A nanobody against a tRNA adenosine deaminase

The surface this nanobody covers lies mostly near the N-terminus of its target, the tRNA(adenine(34)) deaminase of an unclassified Hydrogenobaculum. It consists of one face of the first helix, a neighbouring hairpin of strands and the end of a later helix.

Target sequence: MQIEYIEQKLLELCKEAIAQDRIPVSAVVTKNDEIVSWAFNGIKSIEHAEIIALEKAMNVLNAKRLDGCNIYVSLEPCPMCTYAISLARIEKVYFFSLDDKKGAILSNANIIDHFELKLKWEYKKNSDFENMLKGYFKNKRRLTVLK

Starting nanobody: QVQLVESGGGLVQAGGSLRLSCAASGRTFLINAMGWFRQAPGKEREIVGAIAMLSGRTYYADSVRGRVTISRDYAQNTVYLQMNSLKPEDTAVYYCAAGDVTLLRRNLGPESFDYWGQGTQVTVSS

Numbering runs sequentially along each chain, without an antibody scheme. In the starting model, the binder's CDR1 lies against target K9, E12, L13, E16, I35 and W38. CDR2 meets the start of the helix and target D33 to I35, while CDR3 follows the hairpin. Replacements are always in the binder, and each design is made from, and compared with, the best so far, called the template. All structures and effects come from computation, not from experiment.

1. The likely effect of I31W/S55W is that binding gets much weaker. In the template, binder I31 hydrogen-bonds through its backbone to target K9, and binder S55 rests against target D33. The variant cannot be placed reliably on the target. Tryptophan is far larger than either residue, so crowding is plausible at one site or both.

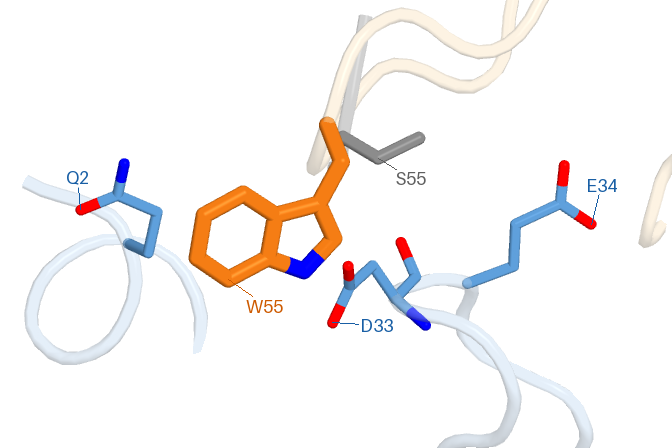
S55W beside target Q2, D33 and E34, with the old side chain gray, the new one orange and target residues blue. Here and below, any dashes link polar atoms that lie close in one sampled model; the text follows the consensus of the predictions, so the two can differ.

2. Following L54K/T102Y, the target is predicted to be bound far worse than by the template. Binder L54 nestles among target Q2, Y5, I6, D33, E34 and I35, and binder T102 hydrogen-bonds to target E34. No dependable complex emerges. Lysine would bring charge into a partly hydrophobic hollow, and tyrosine would hold its hydroxyl much farther out than threonine does; either could be responsible.

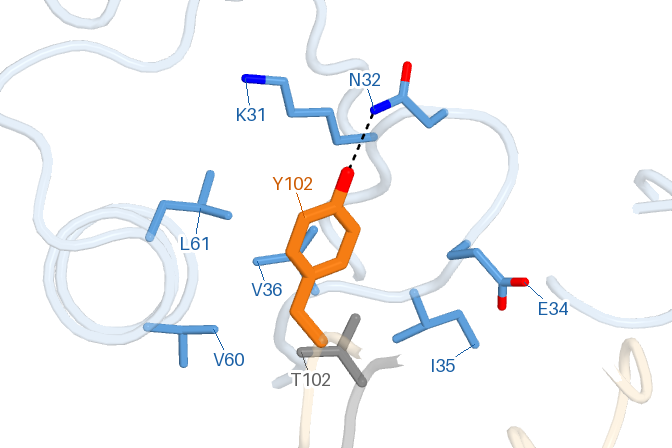
T102Y with target K31, N32, E34, I35, V36, V60 and L61.

3. Should D100Y/L103I be made, predicted recognition of the target deteriorates sharply. Binder D100 lies against target W38 and hydrogen-bonds to it, while the backbone of binder L103 bonds to target E34. The variant's position is uncertain. Tyrosine lacks aspartate's compact carboxylate, and isoleucine, branched next to the main chain, might strain the backbone bond.

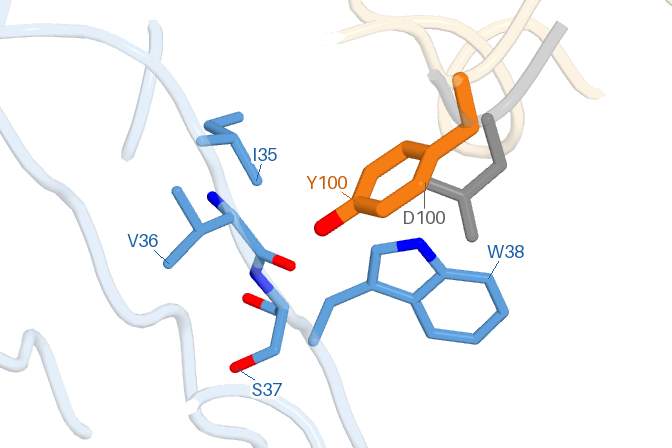
D100Y with target I35, V36, S37 and W38.

4. For binding to the target, A52V/R57E is predicted to be highly detrimental. Both original residues meet target E34, binder A52 by close contact and binder R57 through a salt bridge. The modelling finds no convincing fit for the variant. Glutamate would turn that attraction into repulsion, though valine's extra bulk may also matter.

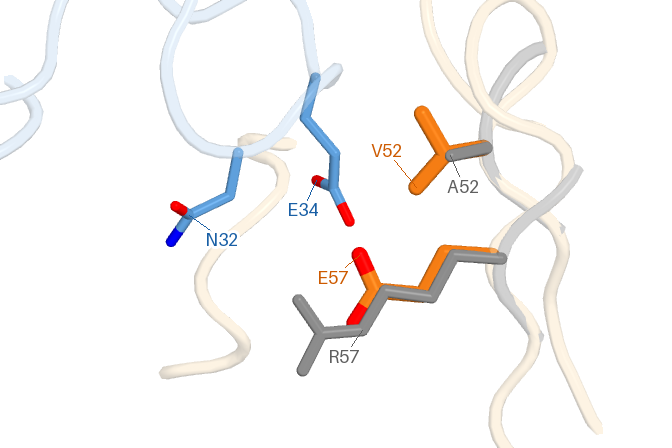
R57E and A52V near target N32 and E34, with the variant laid onto the template's pose.

5. With A52K/L54K, predicted binding goes down steeply. The changes remove the small binder alanine beside target E34 and the leucine against target Y5, I6 and I35, and no trustworthy arrangement results. Lysines might seem suited to the acidic residues nearby, but a charge pays only if it can reach a partner without crowding or being buried.

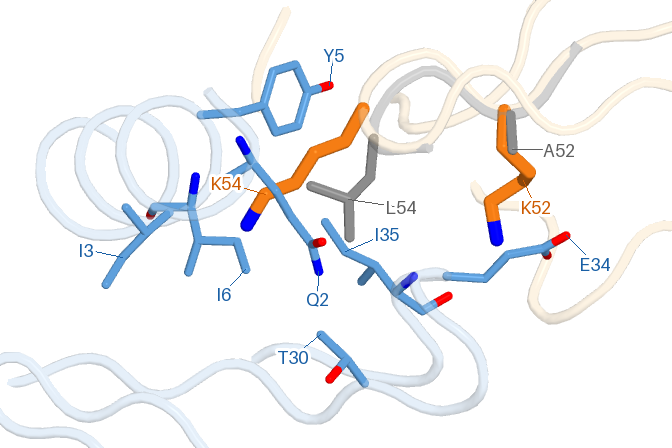
L54K and A52K laid onto the template's pose, near target Q2, Y5, I6, E34 and I35.

6. M53L/L104Y carries the flag of a predicted affinity gain. Binder Y104 keeps the leucine's contacts with target K31 and E34, reaches target L61 and hydrogen-bonds to target N32, although the backbone bond to target E34 goes. Binder L53 only grazes target Y5, where methionine sat firmly, and binder L54 loses touch with target E34. The ring's longer reach is the likelier benefit, but it is not tested alone. This design becomes the template.

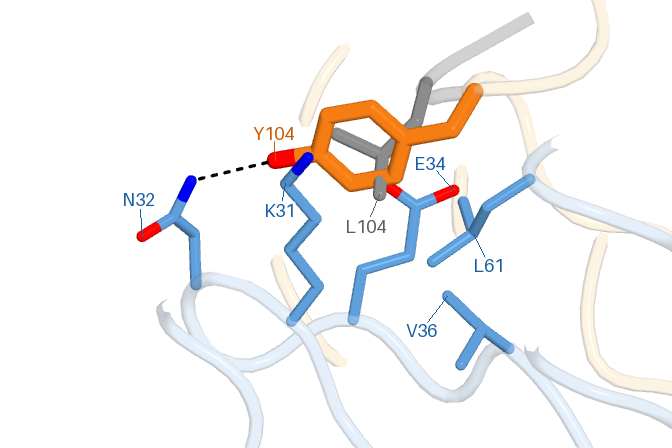
L104Y with target K31, N32, E34, V36 and L61.

7. The likely effect of R27Y/A52K is much weaker binding. Binder R27 forms a salt bridge with target E16 that tyrosine cannot reproduce, and binder A52 sits against target E34. The complex is no longer modelled with confidence. A52K has now accompanied this result with different partners, suggesting little room for a long side chain there.

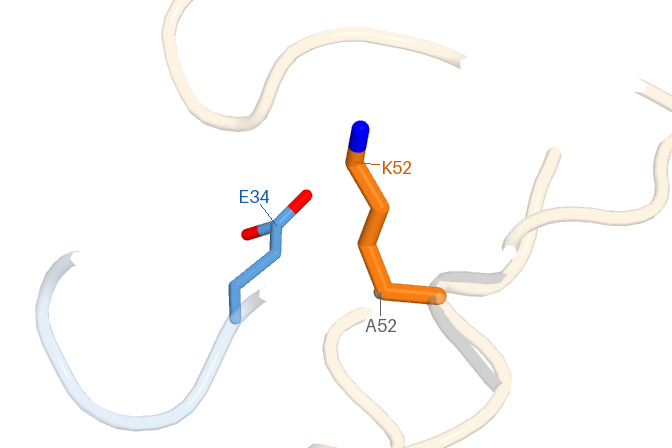
A52K beside target E34, with the variant laid onto the template's pose.

8. Following L54F/Y104L, the target is expected to be bound worse than by the template. Binder F54 adds target M1 and E34 to the leucine's contacts, and binder R57 gains a bond to the backbone of target N32. However, binder L104 gives up target L61 and N32, binder A52 leaves target E34, and binder T102 and L103 lose their hydrogen bonds to it. Extra contact at the helix apparently cannot offset a looser hold on the hairpin.

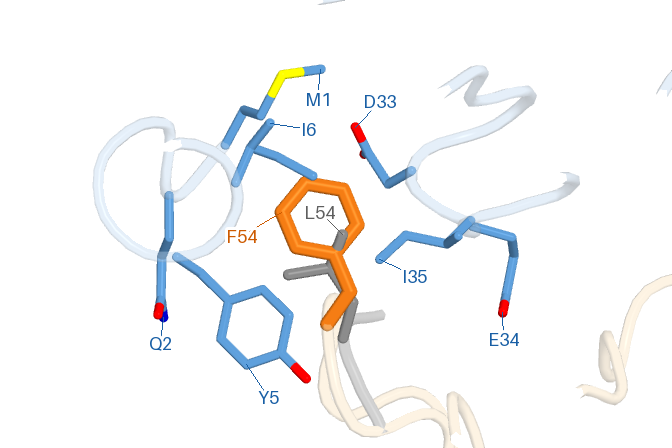
L54F with target M1, Q2, Y5, I6, D33, E34 and I35.

9. Should L54I/Y104N be made, modelled recognition deteriorates greatly. In the template, binder L54 bridges the target's helix and hairpin, and binder Y104 spans target K31, E34 and L61. The variant has no well-defined placement. Isoleucine keeps leucine's greasiness but changes its shape, while asparagine is short and polar, so either patch could be left poorly covered.

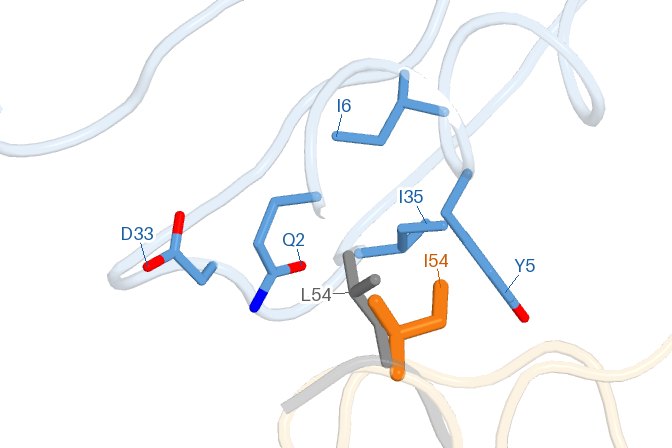
L54I laid onto the template's pose, with target Q2, Y5, I6, D33 and I35.

10. For binding, I31K/R57G is predicted to be detrimental. Glycine removes binder R57's salt bridge with target E34, and the backbone bond from binder position 31 moves from target K9 to Y5. Binder L30 gains target Q8 and E12, and binder D100 pairs with target K9, but binder R27 loses target E16 and binder F29 loses target E12 and its bond to K9. CDR1 seems to shift along the helix into a less favourable position.

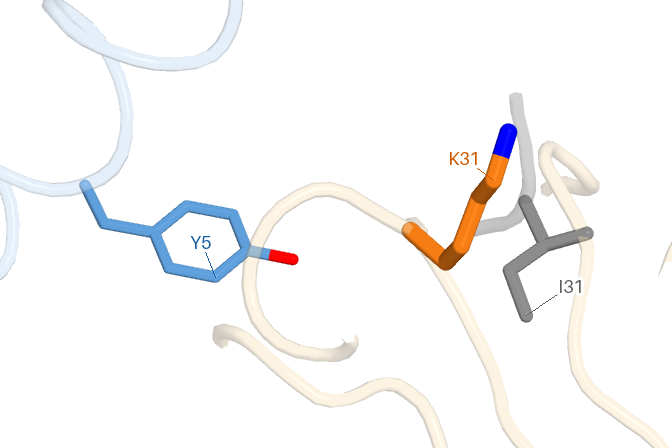
I31K beside target Y5.

11. With N32F/L54Q, expected binding falls a long way. Binder N32 hydrogen-bonds to target K9 and touches target I35, which binder L54 also contacts. No reliable binding mode is found. Phenylalanine cannot make that hydrogen bond, and glutamine puts an amide against hydrophobic residues, so each arguably has the opposite chemistry to what its site needs.

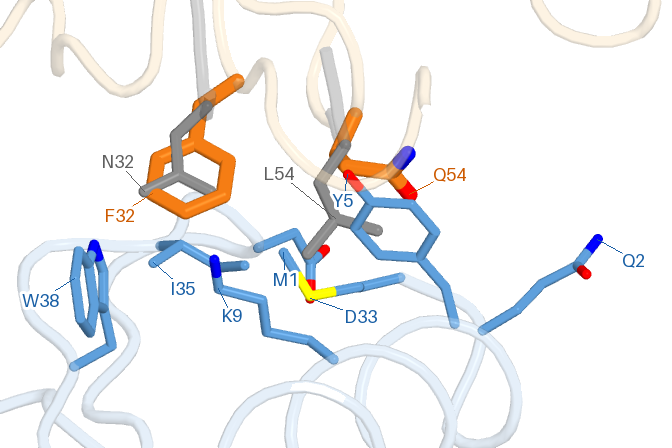
L54Q and N32F with target Q2, Y5, K9, D33, I35 and W38.

12. R27D/T102I is flagged as probably leaving predicted affinity about the same. Binder D27 loses the salt bridge with target E16, and binder I102 stays against target V36 without threonine's bond to target E34. Binder F29 trades target E12 for W38, binder L53 settles against target Y5, and binder L54 exchanges target Q2 and I35 for M1. The lost polar links may be dispensable, or the repacking may compensate. The template stays.

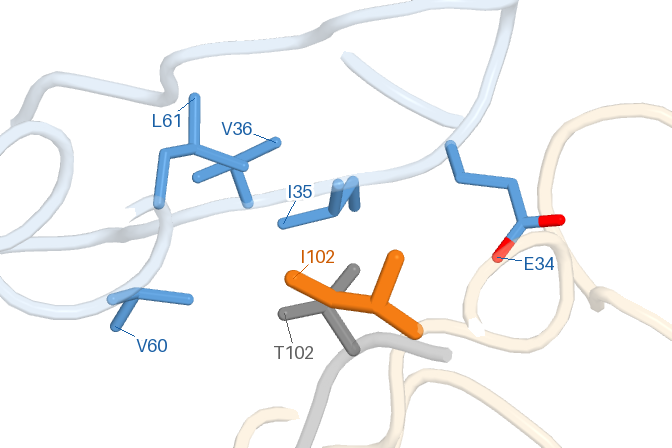
T102I with target E34, I35, V36, V60 and L61.

13. The likely effect of S55H/L103R is that binding weakens greatly. In the template, binder S55 only brushes target N32, D33 and E34, and binder L103 holds target E34 through its backbone. The variant cannot be positioned with any certainty. Both new side chains are larger, but the old contacts do not reveal which causes the trouble.

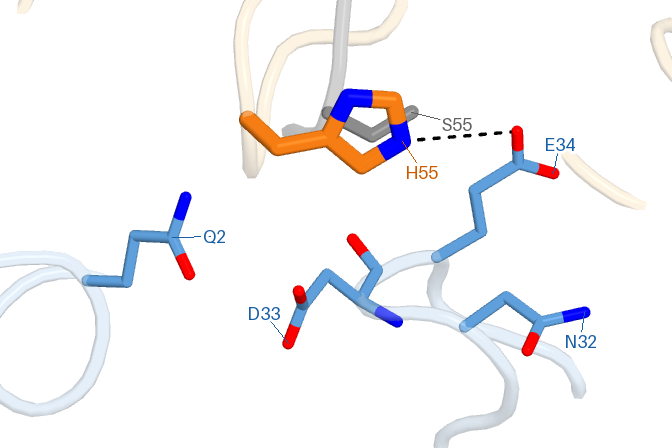
S55H, from S55H/L103R, with target Q2, N32, D33 and E34.

14. Following S55H/R105K, the target is predicted to be bound worse than by the template. Binder H55 hydrogen-bonds to target Q2 and leans on target D33, while binder K105, like the arginine, scarcely reaches target V60. Binder L54 and L103 gain contact with target E34 and binder Y104 with target N32, but binder L54 leaves target I35. That loss may matter, though the contacts give no clear explanation. Since histidine can be accommodated here, L103R probably contributes to the larger drop in design 13.

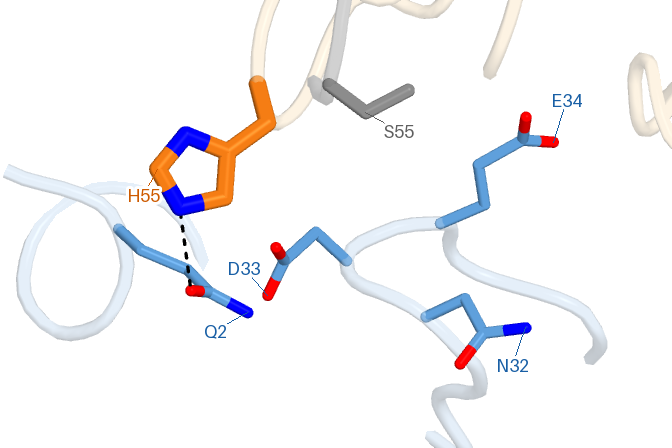
S55H, from S55H/R105K, with target Q2, N32, D33 and E34.

15. Should F29D/D100Y be made, computed recognition deteriorates severely. Binder F29 lies across target E12, L13 and E16, with its backbone bonded to target K9, and binder D100 engages target W38. No credible complex is obtained. Aspartate would remove the cover over the target's leucine and face its glutamates with like charge. D100Y, shared with design 3, is also suspect.

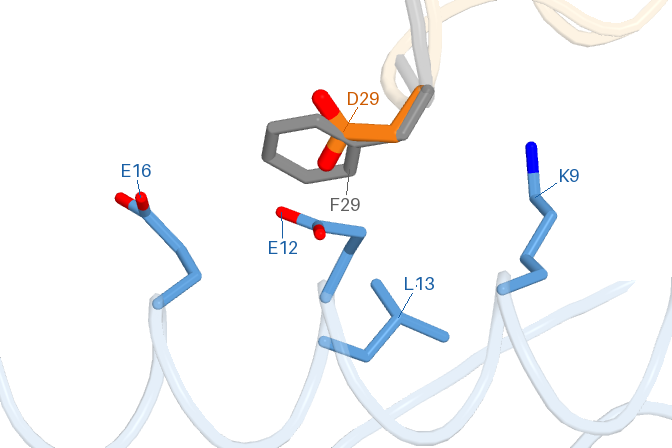
F29D laid onto the template's pose, with target K9, E12, L13 and E16.

16. For binding to the target, S55P/Y104F is predicted to be beneficial. Binder P55 sits against target D33 and E34, which serine only brushed. Binder F104 loses the hydrogen bond to target N32 but keeps target K31, E34 and L61 and adds V36. Binder T102 reaches target V60, while binder L54 releases target D33. Proline may steady its loop, and the ring at 104 appears to matter more than the hydroxyl, although the two effects cannot be separated. Both replacements are kept.

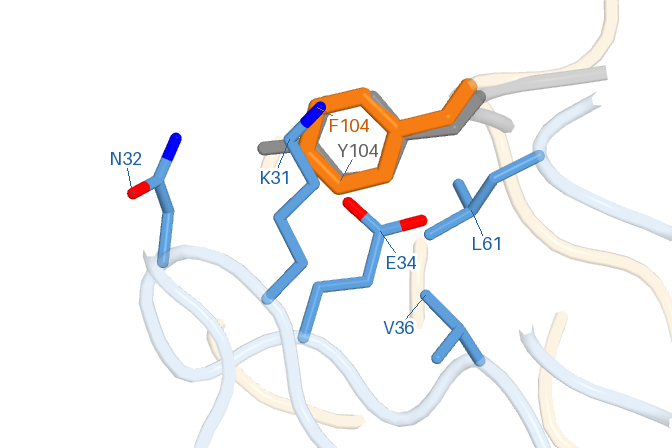
Y104F with target K31, N32, E34, V36 and L61.

Design 16 is the best overall, carrying M53L/S55P/L104F relative to the start. It is predicted to bind far better than the starting nanobody, and its modelled interface is moderately confident.

Final nanobody: QVQLVESGGGLVQAGGSLRLSCAASGRTFLINAMGWFRQAPGKEREIVGAIALLPGRTYYADSVRGRVTISRDYAQNTVYLQMNSLKPEDTAVYYCAAGDVTLFRRNLGPESFDYWGQGTQVTVSS

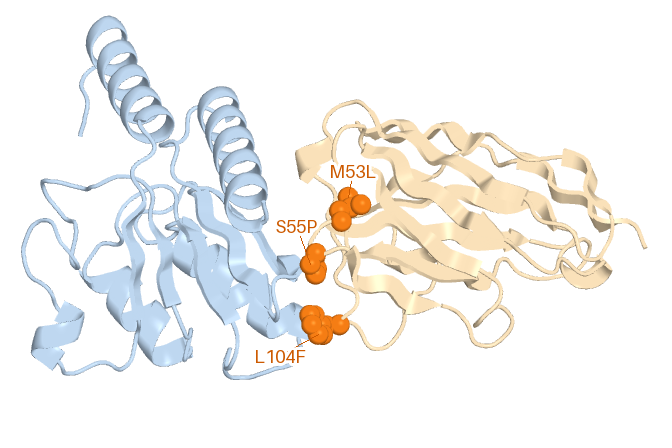
The whole final complex, with the target pale blue, the binder pale orange and side chains that differ from the start as orange spheres.

The predictions favor a binder that grips both helix and hairpin, though paired replacements make each single preference an inference. Both improvements have an aromatic ring at binder position 104, reaching target L61 from beside K31 and E34. CDR2 does best with leucine at 54 against target Y5, I6 and I35, a small residue at 52 and compact proline at 55. The best design also retains binder F29 over target L13, and polar binder N32 and D100 bonded to target K9 and W38. Target E34 is the hub, met by the positive charge of binder R57 and the backbone of binder L103, whereas the polar links from binder R27 and T102 look more negotiable.

The predictions argue against bulky residues at binder positions 52 and 55, polar ones at 54, tyrosine at 100, and acids at 29 or 57, where they would face target glutamates. They favor a close fit across this whole surface over an extra contact gained at the cost of those around it.